# A nanobody against Holliday junction resolvase

Our target was a Holliday junction resolvase from the TACK group, possibly a single domain of it.

Target sequence: MNRQYARGRAYEYKALIKLREEGWLAQRSAASHSPIDIFAGKGAQTVLIQIKSGKARVKEADRQVLREWAQAFNAKAEIWHFQKRKAISVELVFP

Starting nanobody: QVQLVESGGGLVQPGGSLRLSCAASGFTFSDYDMYWVRQAPGKGPEWLSHMSYDDDPPKYTDSVKGRFTISRDNAKNTLYLQMNSLKPDDTAVYYCVAHNGGSIGLEYWGQGTQVTVSS

The predicted pose of the binder on its target:
Amino acid sequence: MNRQYARGRAYEYKALIKLREEGWLAQRSAASHSPIDIFAGKGAQTVLIQIKSGKARVKEADRQVLREWAQAFNAKAEIWHFQKRKAISVELVFP
Amino acid sequence: QVQLVESGGGLVQPGGSLRLSCAASGFTFSDYDMYWVRQAPGKGPEWLSHMSYDDDPPKYTDSVKGRFTISRDNAKNTLYLQMNSLKPDDTAVYYCVAHNGGSIGLEYWGQGTQVTVSS
């Protein structure tokens, strides 16, 4: 089994738990041709989330794609960074 | 209560320079990611640059890379934007934005400072 694939799925579960503990309704997206890993809603707010694991660098072009998706959905966009033995770090991308 | 107050805007000729400041209060400044965003008349917001709370290098959008420099002084709770080689297309309201990496869907915005680049 691919350890990186299994680790990525574990981080998605961790993200869903954190979202639900803070009162968000959240669901994983289909994993093809989409930069969005999780859609979350709470009240009138929608947040589109991309999950990144390890120390992989996020390109500015990738941030720009997320901003386009957030604008289309009238939503916020965030990148959630996961690293071993570290708290989840949420990066604001749009607005 | 969180406050972000931008200053240093004004009227400048093309090719000129300005230094914007953002004075922050009401939160632990050194724990926050800080951003500069601008909005030109009739356009959507443009995310220009940001600094994470840690030692990661600053990020810039292509339109300002090499001309603008973001920096922060955690001892003074102040974020800066040094803007060089200004062009008329840089005319906008410039906003300081603060976000804590443990927060979901919550960020703080200043009121903005006007920058006008015109001959």

Everything I say about structure or binding was computed, not measured in a laboratory. Residues are numbered sequentially along each chain.

## CDR2 beside the target's acidic residues

The first variant carried K59R + G101P, and its predicted affinity was higher than the starting design's. K59, in CDR2, had made only slight contact with the target's R63, another positive residue. In the model, R59 formed salt bridges with the target's E60 and E91 and lay against R63, despite the like charge there. In CDR3, P101 kept the backbone-to-backbone hydrogen bond that G101 had made with the target's V90. The new salt bridges probably helped, since arginine is longer than lysine and can spread its charge over two acids, but the two mutations were not separated. Both went into the parent sequence, the design on which each next variant was built.

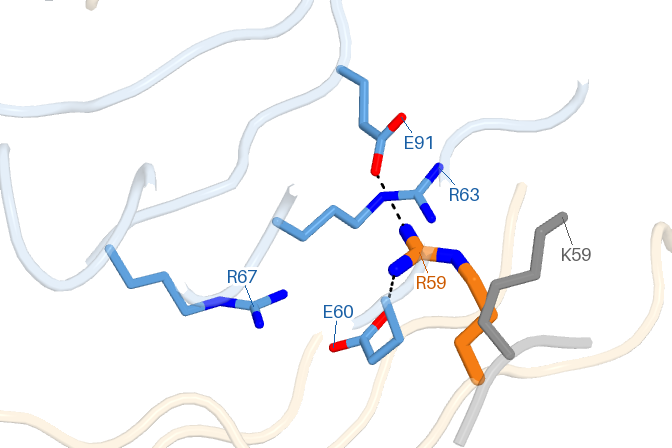
Close-up of K59R with target residues E60, R63, R67 and E91; the old side chain is gray, the new one orange and the target blue. These views use one predicted model apiece and draw its polar contacts as dashes; the description keeps to bonds found in a majority of the models.

## CDR3 along the target's strands

The next variant was G105H + E107H, both in CDR3. Predicted affinity was far lower than the parent sequence's, so neither mutation was kept. In the parent, the backbone of G105 hydrogen-bonded to the target's Q45 and E78, while E107 formed a salt bridge with K76 and packed against L92. The variant's pose was too uncertain to show what replaced these contacts. One likely problem is charge: histidine is neutral or positive, so it cannot stand in for glutamate opposite a lysine.

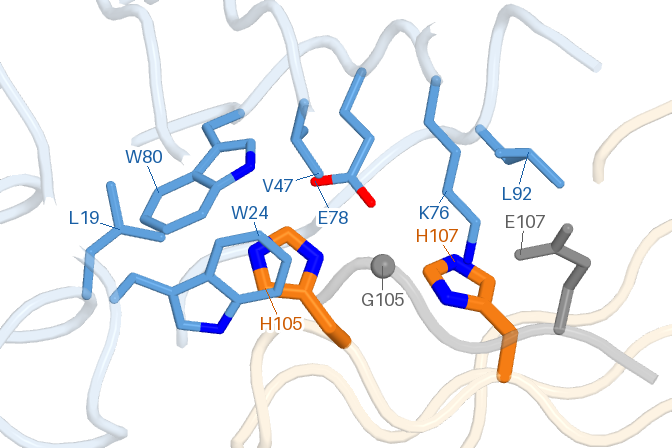
Close-up of G105H and E107H with target residues L19, W24, V47, K76, E78, W80 and L92.

V97Q + P101Y followed, and predicted affinity again came out far lower; the parent sequence stood. V97 had touched the target's L92 only lightly, and P101 held its backbone bond to V90. No reliable new contacts could be read from the model. Glutamine's polar side chain may have suited the neighborhood of L92 less well than valine, though P101Y could equally have been to blame.

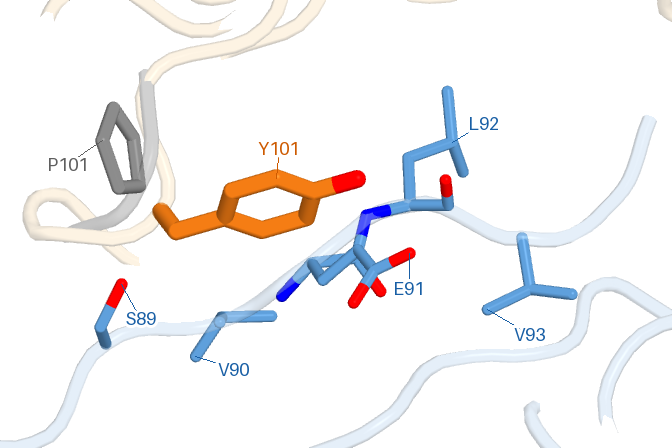
Close-up of P101Y, laid onto the earlier design's pose, with target residues S89, V90, E91, L92 and V93.

We then had H50F + P101Y + I104Y. Its predicted affinity was much lower than the parent's, and all three mutations were dropped. H50, in CDR2, had only brushed the target's E91. I104, in CDR3, was more deeply engaged, packing against K18, L19, W24 and W80. The variant's placement was uncertain, so the fate of that packing is unknown. Tyrosine is bulkier than isoleucine and adds a polar hydroxyl, which may have fitted poorly among those residues.

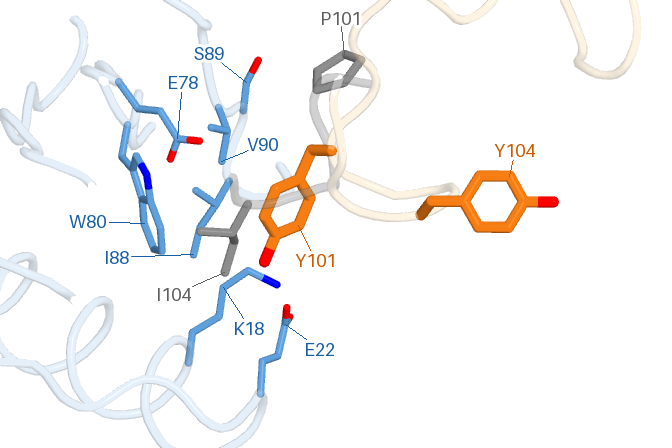
Close-up of P101Y and I104Y, laid onto the earlier design's pose, with target residues K18, E22, E78, W80, I88, S89 and V90.

D33H + R59Y + I104Y changed one residue in each CDR. The prediction was a far lower affinity, and the parent sequence carried on unchanged. D33, in CDR1, had made slight contact with the target's V90; R59 had its salt bridges to E60 and E91; I104 had its packing around W24 and W80. None of these could be traced with confidence in the variant. Tyrosine at 59 is neutral and cannot form those salt bridges, a plausible part of the loss, but three mutations came at once.

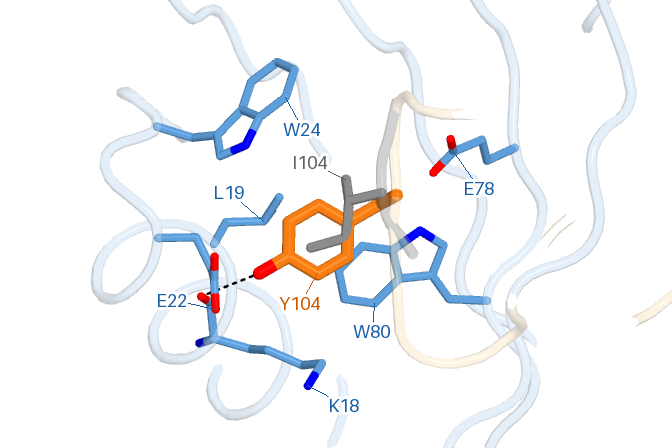
Close-up of I104Y with target residues K18, L19, E22, W24, E78 and W80.

## CDR1 at L92, and the neighboring CDR3 contacts

Y35R + G105A paired CDR1 with CDR3. Predicted affinity fell far below the parent's, and the pair was set aside. Y35 had packed against the target's L92, its side chain also hydrogen-bonding to that residue's backbone. G105 contributed backbone bonds to Q45 and E78. The model gave no dependable view of either new residue. Placing arginine's positive charge against a leucine was probably unfavorable, but this variant alone could not clear G105A.

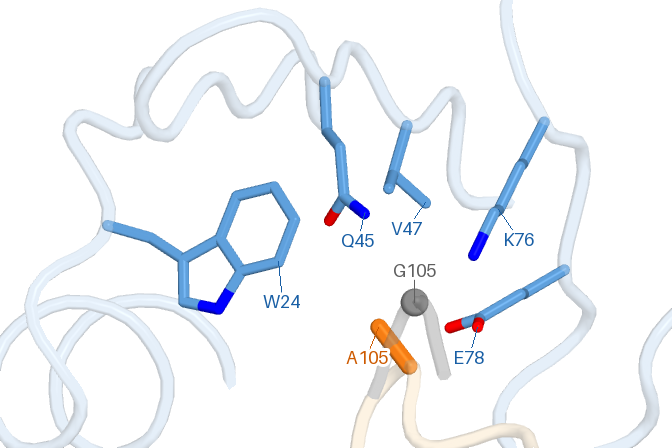
Close-up of G105A with target residues W24, Q45, V47, K76 and E78.

With S103M + E107W, predicted affinity was again far lower, and we kept the parent sequence. S103 had only light contact with the target's E78 and V90, whereas E107 held the salt bridge to K76 and packed on L92. The new pose was not trustworthy enough to interpret. Tryptophan could offer bulk to L92 but no negative charge to K76, which may explain some of the drop.

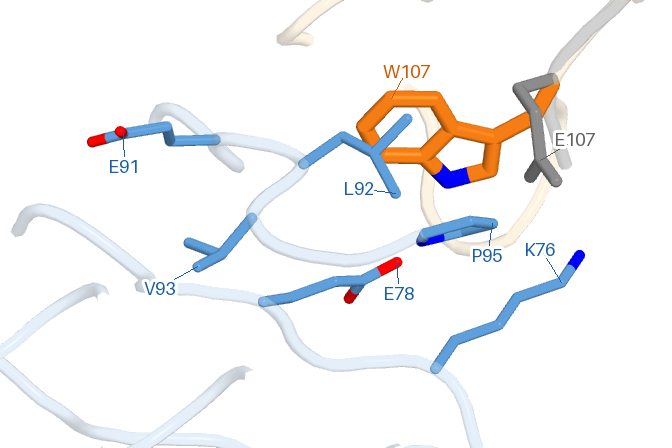
Close-up of E107W, laid onto the earlier design's pose, with target residues K76, E78, E91, L92, V93 and P95.

G102A + G105D altered two CDR3 glycines. The outcome was a far lower predicted affinity, so both glycines stayed. G102 had just touched the target's K18, and G105 was bonded through its backbone to Q45 and E78. How the variant would sit remained unclear. Aspartate brings a negative charge close to the negative E78, a possible source of repulsion, although K76 is also nearby and the two mutations were not separated.

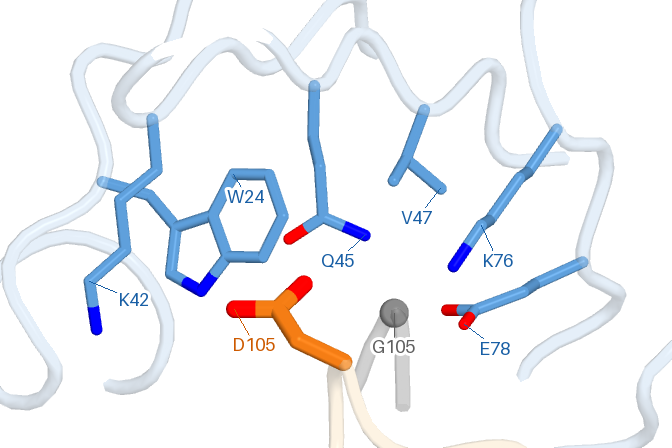
Close-up of G105D, laid onto the earlier design's pose, with target residues W24, K42, Q45, V47, K76 and E78.

R59W + E107F replaced two charged residues with aromatic ones. Predicted affinity was much lower, and the parent sequence remained in place. Before the change, R59 bridged to the target's E60 and E91, and E107 to its K76. The model could not settle on a convincing arrangement afterward. Neither aromatic side chain can form a salt bridge, so losing charge pairing at both ends is a reasonable inference for the result.

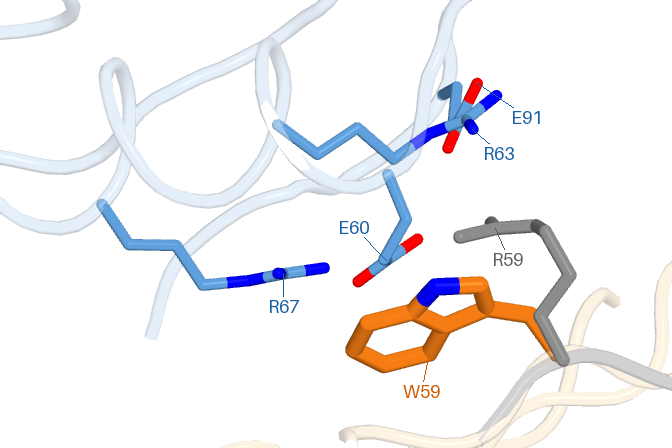
Close-up of R59W, laid onto the earlier design's pose, with target residues E60, R63, R67 and E91.

## The middle of CDR3, with CDR1 and CDR2 alongside

R59K + S103G was predicted to bind with far lower affinity than the parent, and was not carried forward. This time the new contacts could be read. K59 made only faint contact with the target's R63, and the salt bridges to E60 and E91 were gone. G103 kept a light touch on V90 but lost the one on E78. Lysine has the same charge as arginine, so charge alone was apparently not enough; its different shape and reach may matter here.

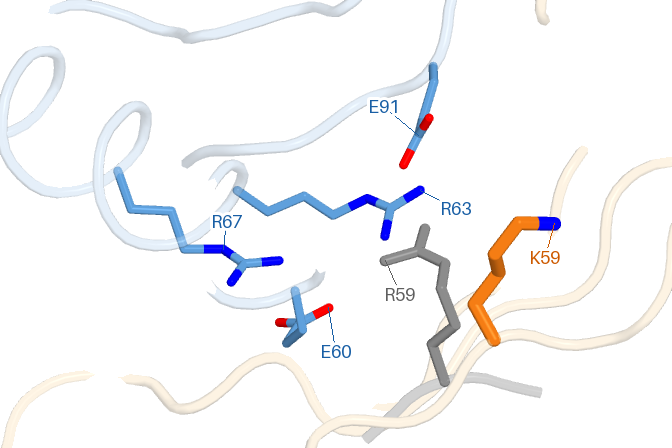
Close-up of R59K with target residues E60, R63, R67 and E91.

R59Y + P101I + G105N came next, and predicted affinity was far lower; the parent sequence did not change. The parent had the R59 salt bridges, the backbone bond from P101 to the target's V90, and those from G105 to Q45 and E78. The variant yielded no pose firm enough to compare. Loss of the positive charge at 59 is again the simplest partial explanation, while the shares of P101I and G105N stay unknown.

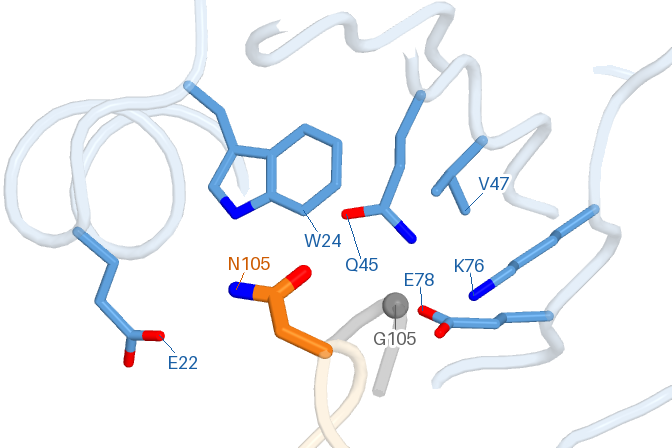
Close-up of G105N, laid onto the earlier design's pose, with target residues E22, W24, Q45, V47, K76 and E78.

Y35L + P101L put leucine at two positions. Predicted affinity was far lower, and both were left out. Y35 had packed on the target's L92 and hydrogen-bonded to its backbone, while P101 had its backbone bond to V90. The variant's contacts could not be established. Nor do the earlier contacts explain so large a loss, because leucine is not an obvious mismatch for either hydrophobic neighbor.

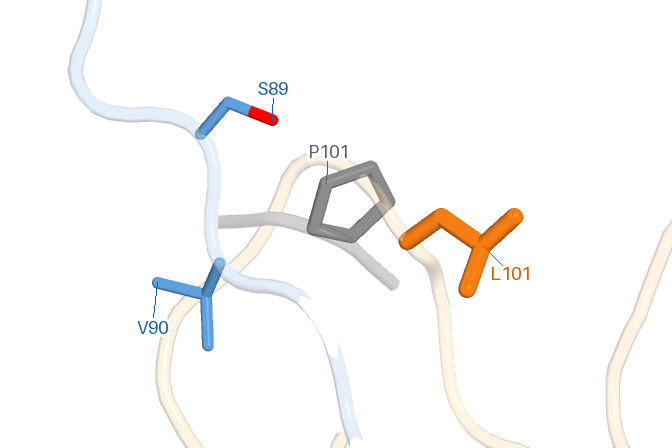
Close-up of P101L with target residues S89 and V90.

P101R + S103M + G105A changed three CDR3 residues. Predicted affinity was higher than the parent's, and all three entered the parent sequence. R101 kept the backbone bond to the target's V90, gained a hydrogen bond to S89, and packed on V90 and E91. A105 kept its backbone bonds to Q45 and E78, added one to K76, and packed on W24. M103 made the same light contacts as S103. Arginine's long, positive side chain probably suits a site beside S89 and the acidic E91, but the credit belongs to the trio. The result also shows that S103M and G105A, each seen earlier in a weaker pair, could be tolerated in this setting.

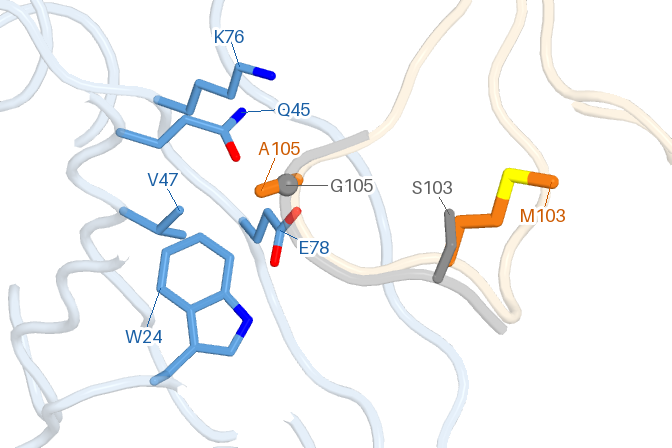
Close-up of G105A and S103M with target residues W24, Q45, V47, K76 and E78.

## CDR1 at L92, and CDR3 near W24

Y35L was then tested alone. Predicted affinity was higher, and L35 joined the parent sequence. The side-chain hydrogen bond to the backbone of the target's L92 disappeared, but packing on L92 remained, and the binder's H99 now also packed on E91. Leucine against leucine is a good hydrophobic match, which may have outweighed the lost bond. Because Y35L did well here, P101L becomes the likelier culprit in the earlier double-leucine variant, though the surrounding sequence had changed in between.

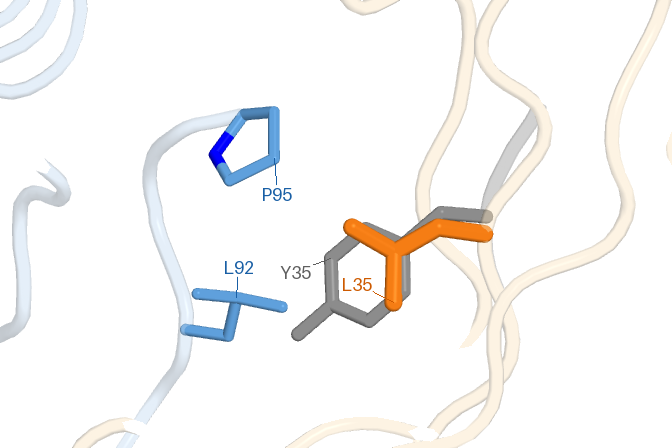
Close-up of Y35L with target residues L92 and P95.

R59P + I104V gave a far lower predicted affinity, and the parent sequence was retained. R59 still had its salt bridges to the target's E60 and E91, with the like-charged R63 and R67 close by; I104 still packed on K18, L19, W24 and W80. No clear pose emerged for the variant. Proline has no charge to offer the two acids, and valine is slightly smaller than isoleucine; the first seems the more serious deficit.

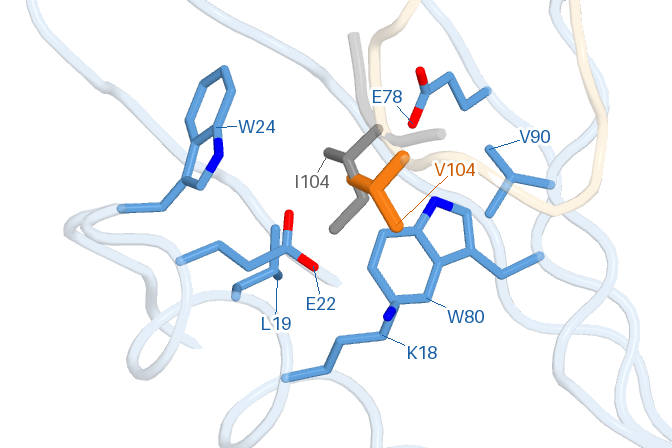
Close-up of I104V, laid onto the earlier design's pose, with target residues K18, L19, E22, W24, E78, W80 and V90.

L35S + R59K + A105D touched all three CDRs. It was predicted to have far lower affinity, and none of it was adopted. L35 had packed on the target's L92, R59 had bridged E60 and E91, and A105 had packed on W24 with backbone bonds to K76 and E78. The modelled interface was too vague to show what survived. Small, polar serine offers L92 less hydrophobic contact, one probable weakness among three mutations.

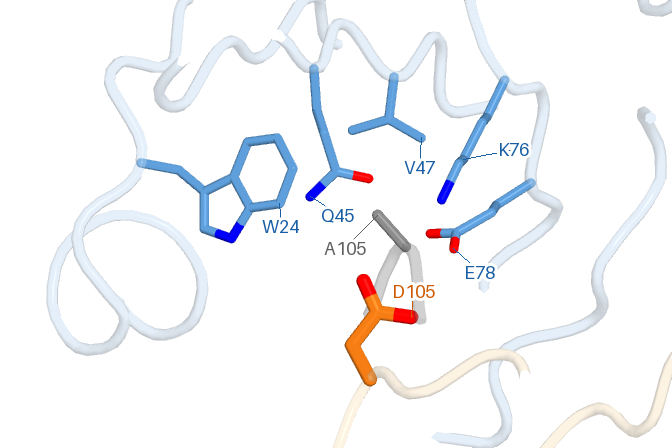
Close-up of A105D, laid onto the earlier design's pose, with target residues W24, Q45, V47, K76 and E78.

L35Y + N100V restored the original tyrosine in CDR1 and changed a CDR3 residue. Predicted affinity was far lower, so L35 and N100 stayed. L35 packed on the target's L92, and N100 only grazed V90. The variant's contacts were not resolved. Since Y35 had sat in the previous parent at a more modest cost, N100V is under suspicion, yet N100's slight contact does not explain so large a fall.

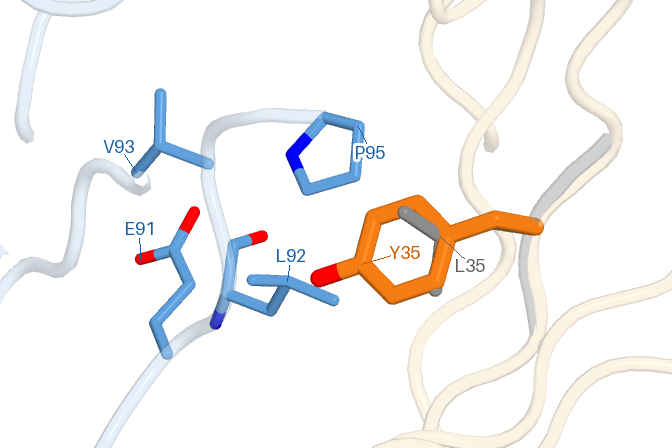
Close-up of L35Y, laid onto the earlier design's pose, with target residues E91, L92, V93 and P95.

R59K + A105M had far lower predicted affinity than the parent sequence, which was kept. Its contacts were readable. K59 packed on the target's E60 but lost both salt bridges, and it still sat near the like-charged R63. M105 kept its backbone bonds and packed on W24, V47 and I49. Elsewhere, V37 gained packing on P95 and W47 on F94, while I104 lost W24 and E107 lost its packing on K76. The added hydrophobic contact evidently did not make up for the losses, of which the missing salt bridges are probably the most important.

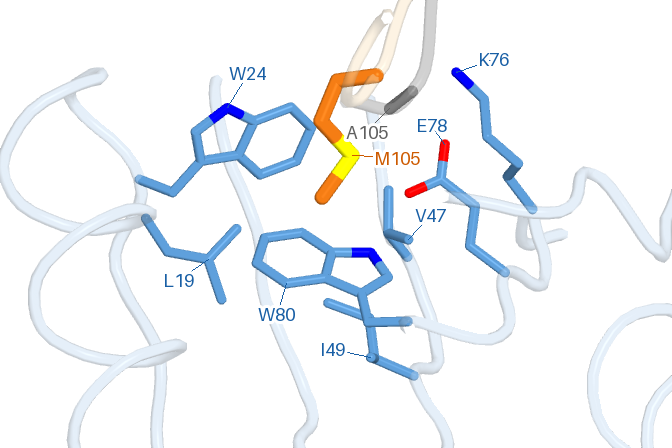
Close-up of A105M with target residues L19, W24, V47, I49, K76, E78 and W80.

## The final complex

The best design overall was therefore the parent sequence carrying Y35L, K59R, G101R, S103M and G105A relative to the start. Its predicted affinity was far higher than the starting design's, and its modelled interface was well defined.

Final nanobody: QVQLVESGGGLVQPGGSLRLSCAASGFTFSDYDMLWVRQAPGKGPEWLSHMSYDDDPPRYTDSVKGRFTISRDNAKNTLYLQMNSLKPDDTAVYYCVAHNRGMIALEYWGQGTQVTVSS

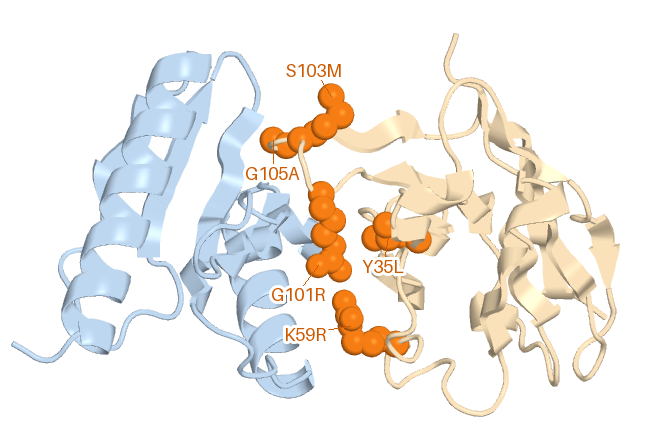
The whole final complex, with the target pale blue, the binder pale orange, and the side chains that differ from the start shown as orange spheres.

## What this target wants from a binder

The predictions favor arginine at 59, facing the target's E60 and E91. Every variant that replaced it, whether with lysine, tyrosine, tryptophan or proline, fared far worse, though always alongside another mutation. At 35, they favor a hydrophobic residue against L92. Leucine is the best-supported choice, because it was tested alone; arginine and serine appeared only in much weaker combinations.

In CDR3, arginine at 101 could reach S89 and E91 while its backbone held V90. Tyrosine, isoleucine and leucine there all came in losing combinations. Isoleucine at 104 is worth keeping among K18, L19, W24 and W80, as neither tyrosine nor valine appeared in a successful variant. At 105, small alanine is favored beside W24, with the backbone bonding to K76 and E78; histidine, aspartate, asparagine and methionine are best avoided on present evidence. Glutamate at 107 should stay opposite K76, since histidine, tryptophan and phenylalanine all lacked its negative charge and accompanied large losses.

H99, W47 and W109 complete the modelled contact surface, but they were never varied, so their importance is untested. Overall, the predictions favor matched charges at the edges, hydrophobic packing at L92 and around W24, and a small residue where the CDR3 backbone runs close to the target.